# Reshaping a minibinder against sigma-70

The surface our binder covers is a patch of hydrophobic side chains, supplied by several helices and a loop, with charged and polar residues around it. It belongs to RNA polymerase subunit sigma-70 from Planctomycetota.

Here is the target, possibly just one domain: MDDPANLSTAVLAKQIIEDDAGAFAVLMKRYHAFVYGICFAILKHRQDAEDATQETFSRVLRYLDRWDPRRPFEPWLATVAGNRSRSHLAKRRMHSPLTESAEPQSSAMTQSLAASAFEEEIRLAMQGLTDRQRTAFELFHQSELSYEEISKRMDCPIGTVKTLVHRARKGMIESLREREVLQNQGTNPKRRRAS

And here is the starting binder: SDAHEANVLQLIKLLLIYVEQLDDEIRDLRERIASGEDGNEEALEEEIEDLFAEGQRALDQAESLAENGGLDEENKEEKLRQVEISRQRHNAV

Predicted complex (target, then binder):
């Protein structure tokens, strides 16, 4: 008899995608402290971190089918948690800042996982590009070659290089928004107009 | 880490260049409205509003990355200045 608490995260994720509410409860219990630690490291306020934690799991339930089960779950989860926390920072600025006086309490391991998750999401977004788009993007943004140098390296016109890099950027933005690496629904309260 | 910071800087640059593209598209649409060739100014103005809102969203994302992305202080200040310049340009389009 398989105890749901002993199922791998990949198996739990499959059950959740198939609308098993009990599997989702197990997932939330398994990862609650991990998500809260990330949210608190960013928000430094307990109530805001609790709220962002709940929003993180709501997003997980909605977008779990976007996680590749052959990859570690915690890096993806950390990216989602980080994004919900930054959305809460925008809301906090609307309500006068209440900052905690204590220094960040997250462990160095939790912060390292958040950095690794961000790097992995960039890599996944680049995998969605065509080979030519990815090559042009890497040469321009990572190797910092000029468009002329890239044109020579790739043996294609400069106009084509500019188009490849441009399309790569748009594809990256769309992918990162879809995976919740970039916030799609938060507004920046600094930009509200007076009425 | 150096790799993380490089990725954050790259993503900010990507977002700011994307805003420049949106500004060019808005300028093109305003020229089409001024010329009168399309005859459906109301639909073009809605598209301009959508592009403008998209640019504000991208600028907010770039600003959040600059403020909260773990950049050292010098890079953070430089990127926030670049975001502000881009925002002023976008607001004027």

The binder's first helix lies across the target's F118, I173 and R169, while its second meets R177 and L182. Every structure and every shift in binding we discuss is computed, and none has been checked by experiment. Each trial changes the incumbent, the best design so far.

## Trial 1: A to Q at position 3, V to A at position 8

We assess this pair first, and the variant is predicted to bind less strongly than the incumbent. The binder's A3 only grazes the target's E119, while V8 rests on its F118. Shrinking the valine may be the cost, but the changes come together and the variant cannot be placed reliably.

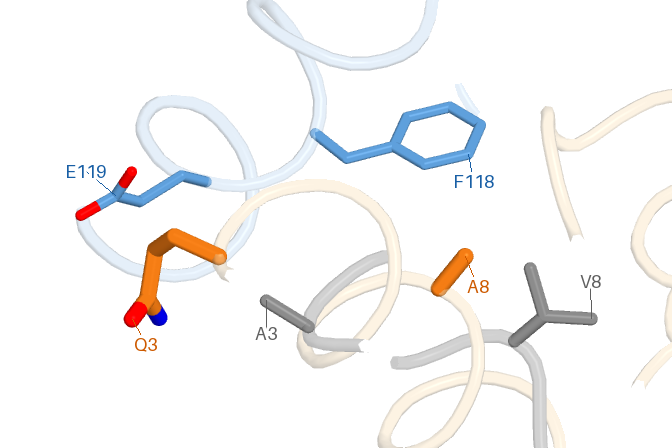
Position 3, A to Q, and position 8, V to A, with old side chains gray, new ones orange, and target F118 and E119 blue. Only one of the repeated predictions is pictured each time, with dashes for its possible hydrogen bonds; the text goes by what most predictions agree on, which may be fewer bonds.

## Trial 2: Q to I at position 61

If we made this change, binding would probably be badly compromised. The glutamine, on helix 2, touches the target's L182 and hydrogen-bonds to its R177 and Q183 backbone. An isoleucine side chain can form neither bond, which may be why no convincing pose emerges.

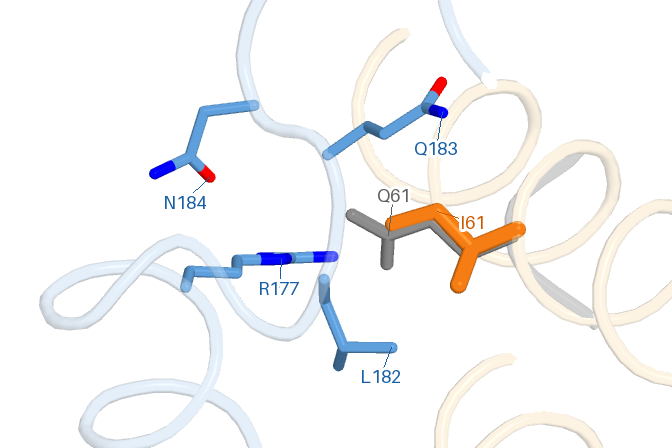
Position 61, Q to I, overlaid on the earlier pose beside target R177, L182 and Q183.

## Trial 3: L to I at position 11, I to F at position 17

We model both changes, and they appear to enhance binding. Position 11 keeps the target's F118 and L176 and trades L182 for I122. The ring at 17 keeps the target's R169 and adds F140 and H141.

Elsewhere, binder K13 gains a salt bridge to target E144, and binder H4 loses a backbone hydrogen bond to target E119. Better packing is a plausible cause, though neither change is isolated. Both carry forward.

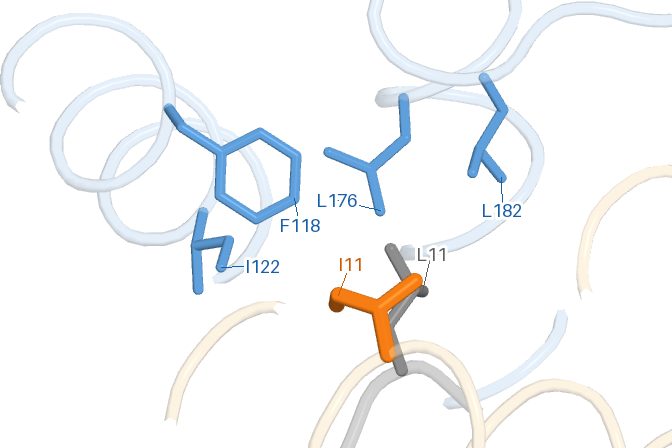
Position 11, L to I, among target F118, I122, L176 and L182.

## Trial 4: F to T at position 17

The computed verdict on threonine is roughly neutral. It retains the target's H141 and R169, while the F140 contact and binder K13's salt bridge disappear. Apparently neither is essential. The incumbent keeps F17.

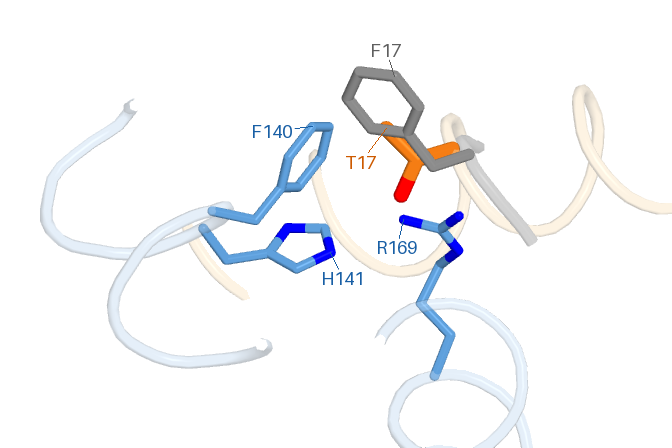
Position 17, F to T, beside target F140, H141 and R169.

## Trial 5: Q to M at position 21

This variant is expected to bind less strongly than the incumbent. Glutamine hydrogen-bonds to the target's H166 and R169. Methionine instead meets its F137, H141 and M172 in a different pose, suggesting that the polar contacts help position helix 1.

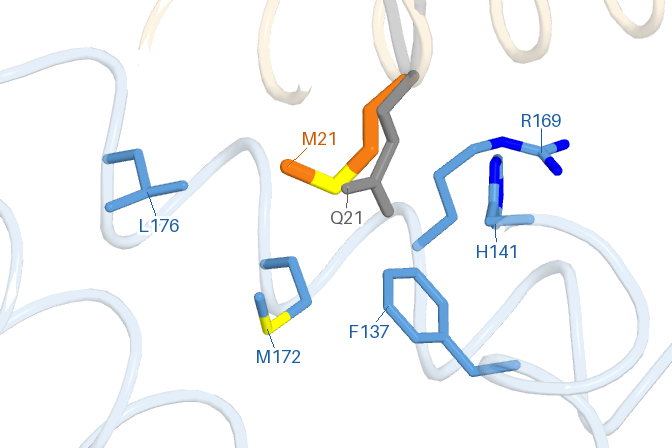
Position 21, Q to M, overlaid in the new pose near target F137, H141 and M172.

## Trial 6: K to R at position 13

With arginine here, binding would probably improve. Lysine forms a salt bridge with the target's E144, whereas arginine hardly reaches it in a shifted pose. The contacts don't explain the gain, but R13 joins the incumbent.

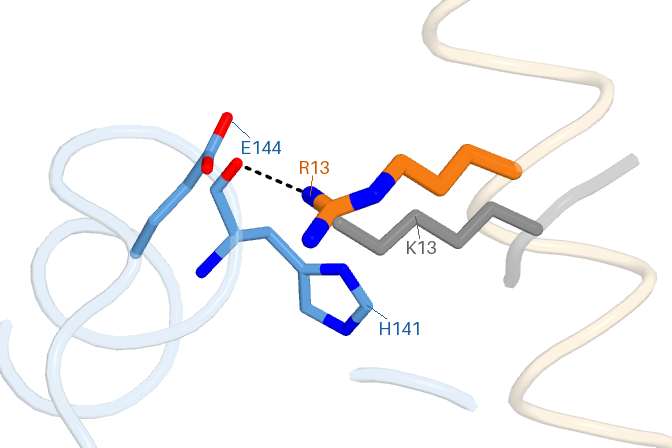
Position 13, K to R, near target H141 and E144.

## Trial 7: R to Y at position 13

Modelled with tyrosine, binding appears severely impaired. Arginine's glancing contact with the target's E144 gives way to no lasting contact. The pose shifts and binder Q61 stops packing against target R177, so the damage may be indirect.

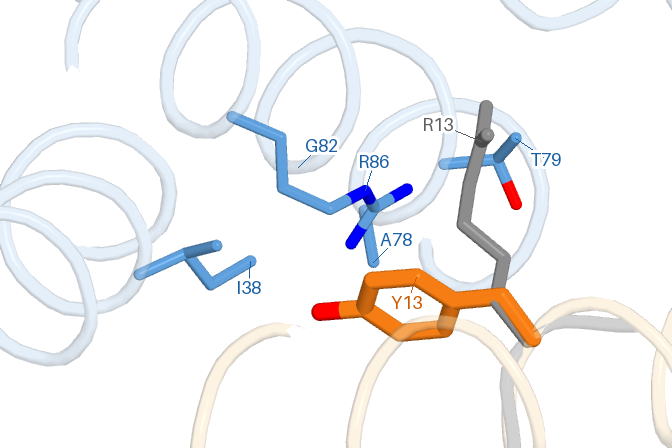
Position 13, R to Y, overlaid in the new pose with target I38, A78, T79, G82 and R86.

## Trial 8: Q to K at position 21

For lysine, the predicted verdict is a large loss. Glutamine leans on the target's H166 and hydrogen-bonds to its R169. The variant has no dependable pose, but a positive charge beside that arginine would plausibly be repelled.

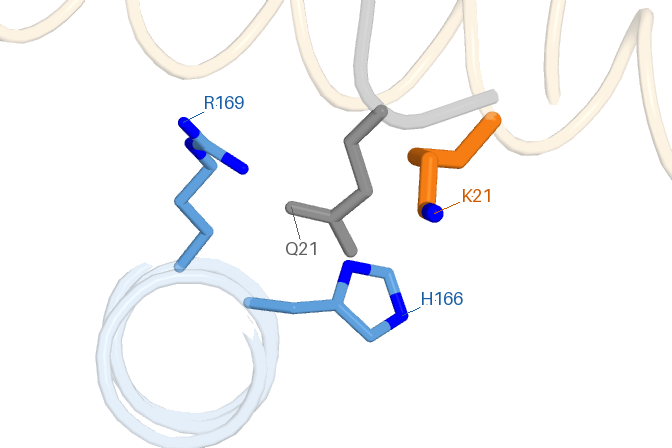
Position 21, Q to K, beside target H166 and R169.

## Trial 9: H to A at position 4, L to I at position 14

This variant is computed to bind more weakly than the incumbent. In the binder's opening loop, position 4 keeps the target's A115 but loses F118. As the pose shifts, position 14 adds the target's H141 to F137, R169 and I173. Either change could be responsible.

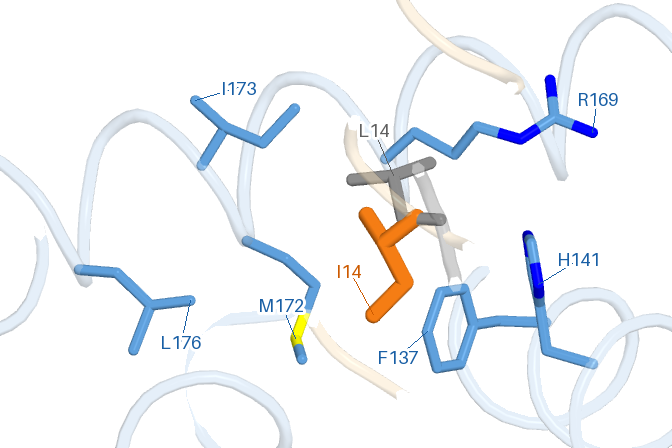
Position 14, L to I, among target F137, H141, R169 and I173.

## Trial 10: A to L at position 58

Were we to put leucine here, binding would probably suffer greatly. The alanine on helix 2 just brushes the target's R177, which binder E54 and Q61 also engage. Extra bulk may crowd that arrangement, though we have no trustworthy pose to check.

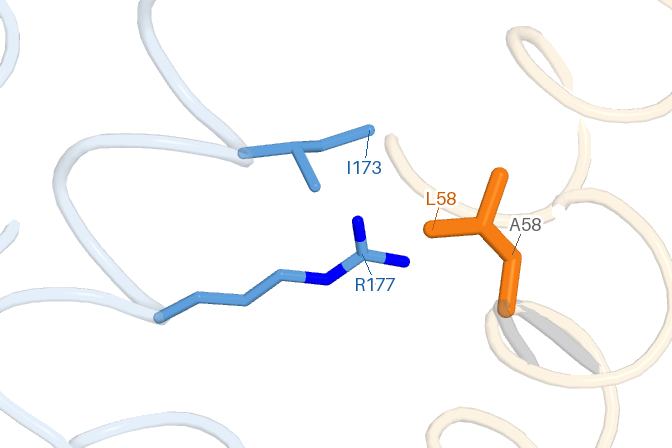
Position 58, A to L, overlaid on the earlier pose near target I173 and R177.

## Trial 11: D to P at position 50

We model proline, and it appears to impair binding sharply. The aspartate has no regular partner on the target, yet the variant finds no clear placement. Proline lacks the backbone hydrogen that helical bonding needs, so it may disrupt helix 2.

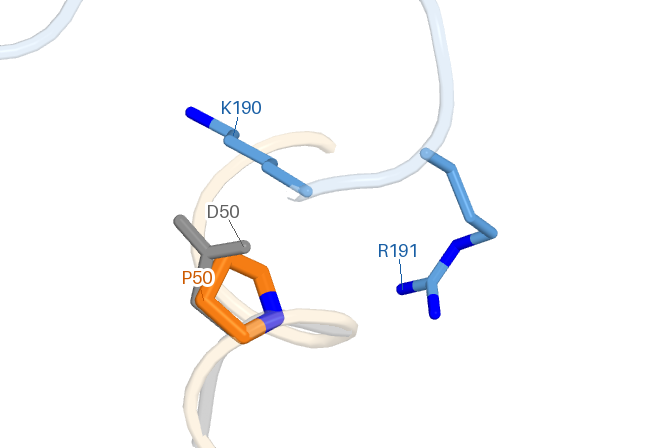
Position 50, D to P, overlaid on the earlier pose with target K190 and R191.

## Trial 12: F to W at position 17

Tryptophan's computed verdict is a heavy loss. Of the target's F140, H141 and R169, only R169 remains in contact, and the binder sits differently. The double ring may be too large for this spot.

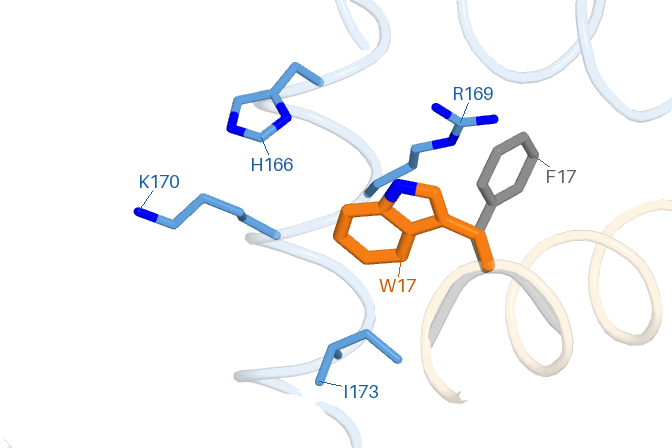
Position 17, F to W, overlaid in the new pose near target H166, R169, K170 and I173.

## Trial 13: I to M at position 11, L to M at position 65

The double variant is predicted to bind less tightly than the incumbent. In a different pose, position 11 keeps the target's F118 and I122 but swaps L176 for E119, while position 65 moves from the target's L182 to F118. Flexible methionines may fit less snugly, but we cannot separate their effects.

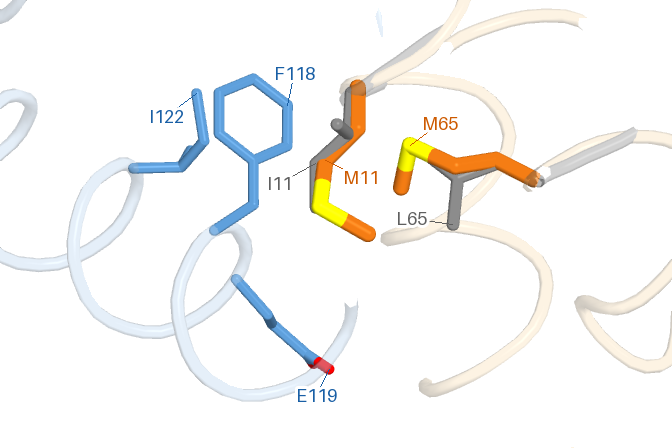
Position 11, I to M, and position 65, L to M, overlaid in the new pose by target F118, E119 and I122.

## Trial 14: F to L at position 17

If leucine stood here, binding would probably be about the same. It keeps only the target's R169, while the pose shifts and binder R13 gains a hydrogen bond to target H141, perhaps compensating. F17 stays.

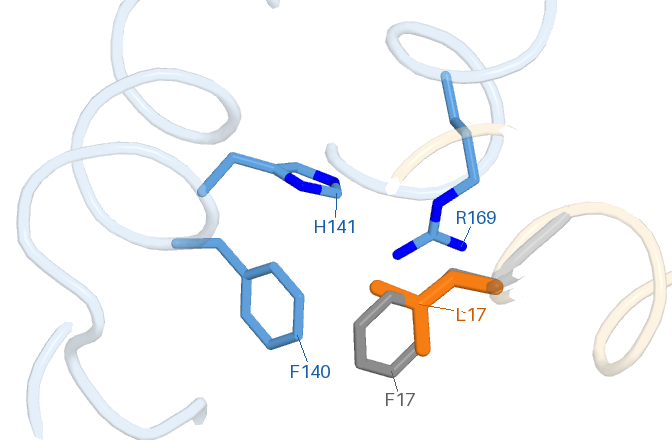
Position 17, F to L, overlaid in the new pose beside target F140, H141 and R169.

## Trial 15: N to P at position 7

In the model, this proline appears to enhance binding. Asparagine touches the target's F118, E119 and I122, and proline keeps the first two in a shifted pose. Those contacts alone don't explain the gain. Proline is often welcome at the start of a helix, and may steady helix 1 there. We carry P7 forward.

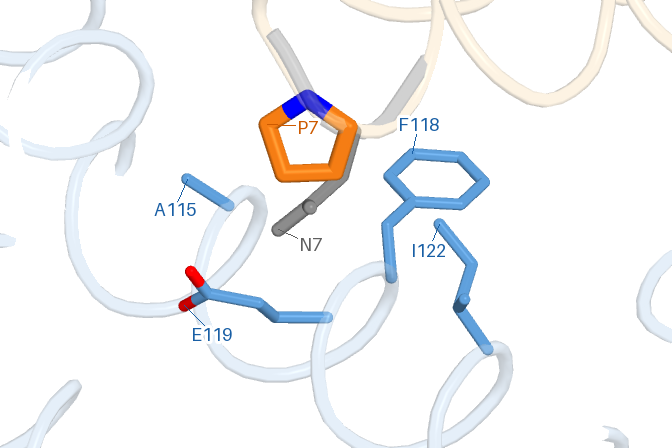
Position 7, N to P, overlaid in the new pose near target A115, F118, E119 and I122.

## Trial 16: A to I at position 3, Q to I at position 61

The predicted verdict on this pair is a large loss. Binder A3 has no persistent contact, while Q61 still hydrogen-bonds to the target's R177 and Q183. No reliable pose results, echoing trial 2 and pointing to position 61.

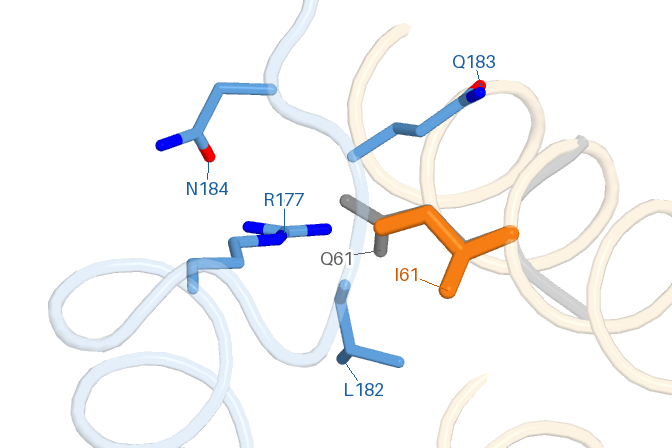
Position 61, Q to I, overlaid on the earlier pose by target R177, L182 and Q183.

## Trial 17: V to T at position 8, L to G at position 15

This variant is expected to bind far less strongly than the incumbent. Binder V8 covers the target's F118, and L15 its I173 and L182. The variant's placement is uncertain. Threonine adds polarity, while glycine removes a side chain and tends to loosen helices, so both may hurt.

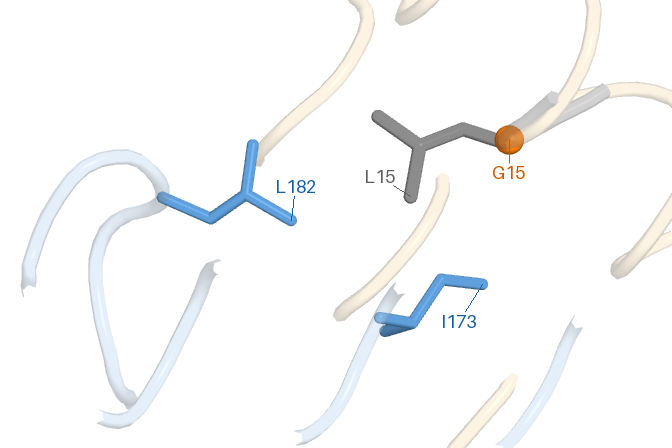
Position 15, L to G, overlaid on the earlier pose beside target I173 and L182.

## Trial 18: E to Q at position 5

With this change, binding would probably be essentially untouched. The pose shifts, but neither side chain at this loop position holds on to the target, so its charge seems to matter little. The incumbent stands.

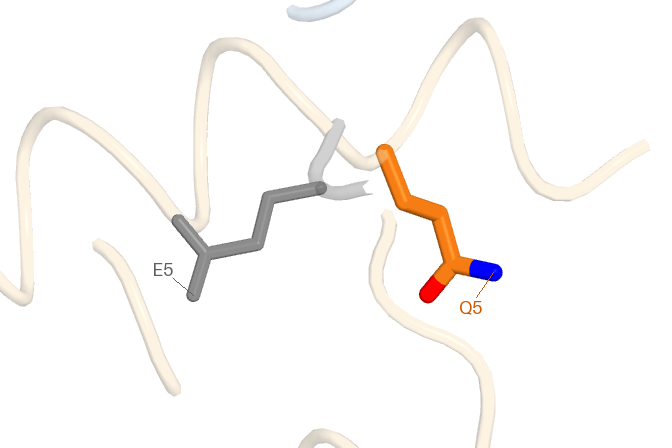
Position 5, E to Q, overlaid in the new pose, with no target residue close enough to draw.

## What this target wants

The best design carries L to I at position 11, I to F at position 17, K to R at position 13 and N to P at position 7. It is predicted to bind far better than the start, with a confidently modelled interface.

Its sequence is: SDAHEAPVLQIIRLLLFYVEQLDDEIRDLRERIASGEDGNEEALEEEIEDLFAEGQRALDQAESLAENGGLDEENKEEKLRQVEISRQRHNAV

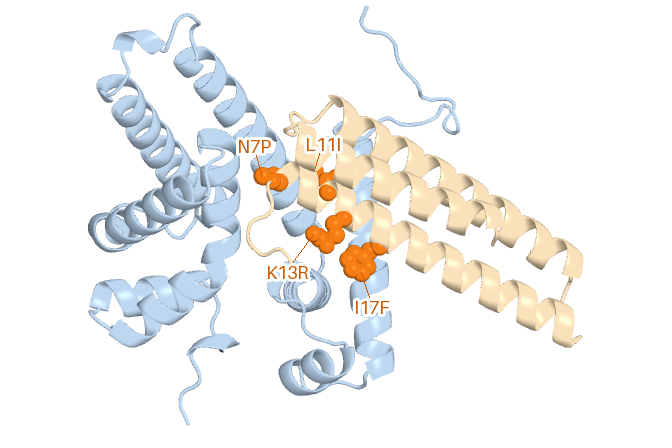
The final complex, with the target pale blue, the binder pale orange and the changed side chains as orange spheres.

The predictions favor a hydrophobic face on helix 1. Binder V8 and I11 cover the target's F118, and binder L14, L15 and Y18 gather around its I173, with L65 supporting from helix 2. They also favor proline at 7 and arginine at 13, although that arginine's role is unexplained. Position 17 accepts phenylalanine, leucine or threonine.

Around this core, the models prefer polar partners for the target's arginines: glutamine at 21 for R169 and glutamine at 61 for R177, which also forms a salt bridge with binder E54.

They argue against making either glutamine hydrophobic, and against lysine at 21, tyrosine at 13, tryptophan at 17, leucine at 58 or proline at 50. From paired changes only, they also caution against trimming the hydrophobic face or substituting methionines into it.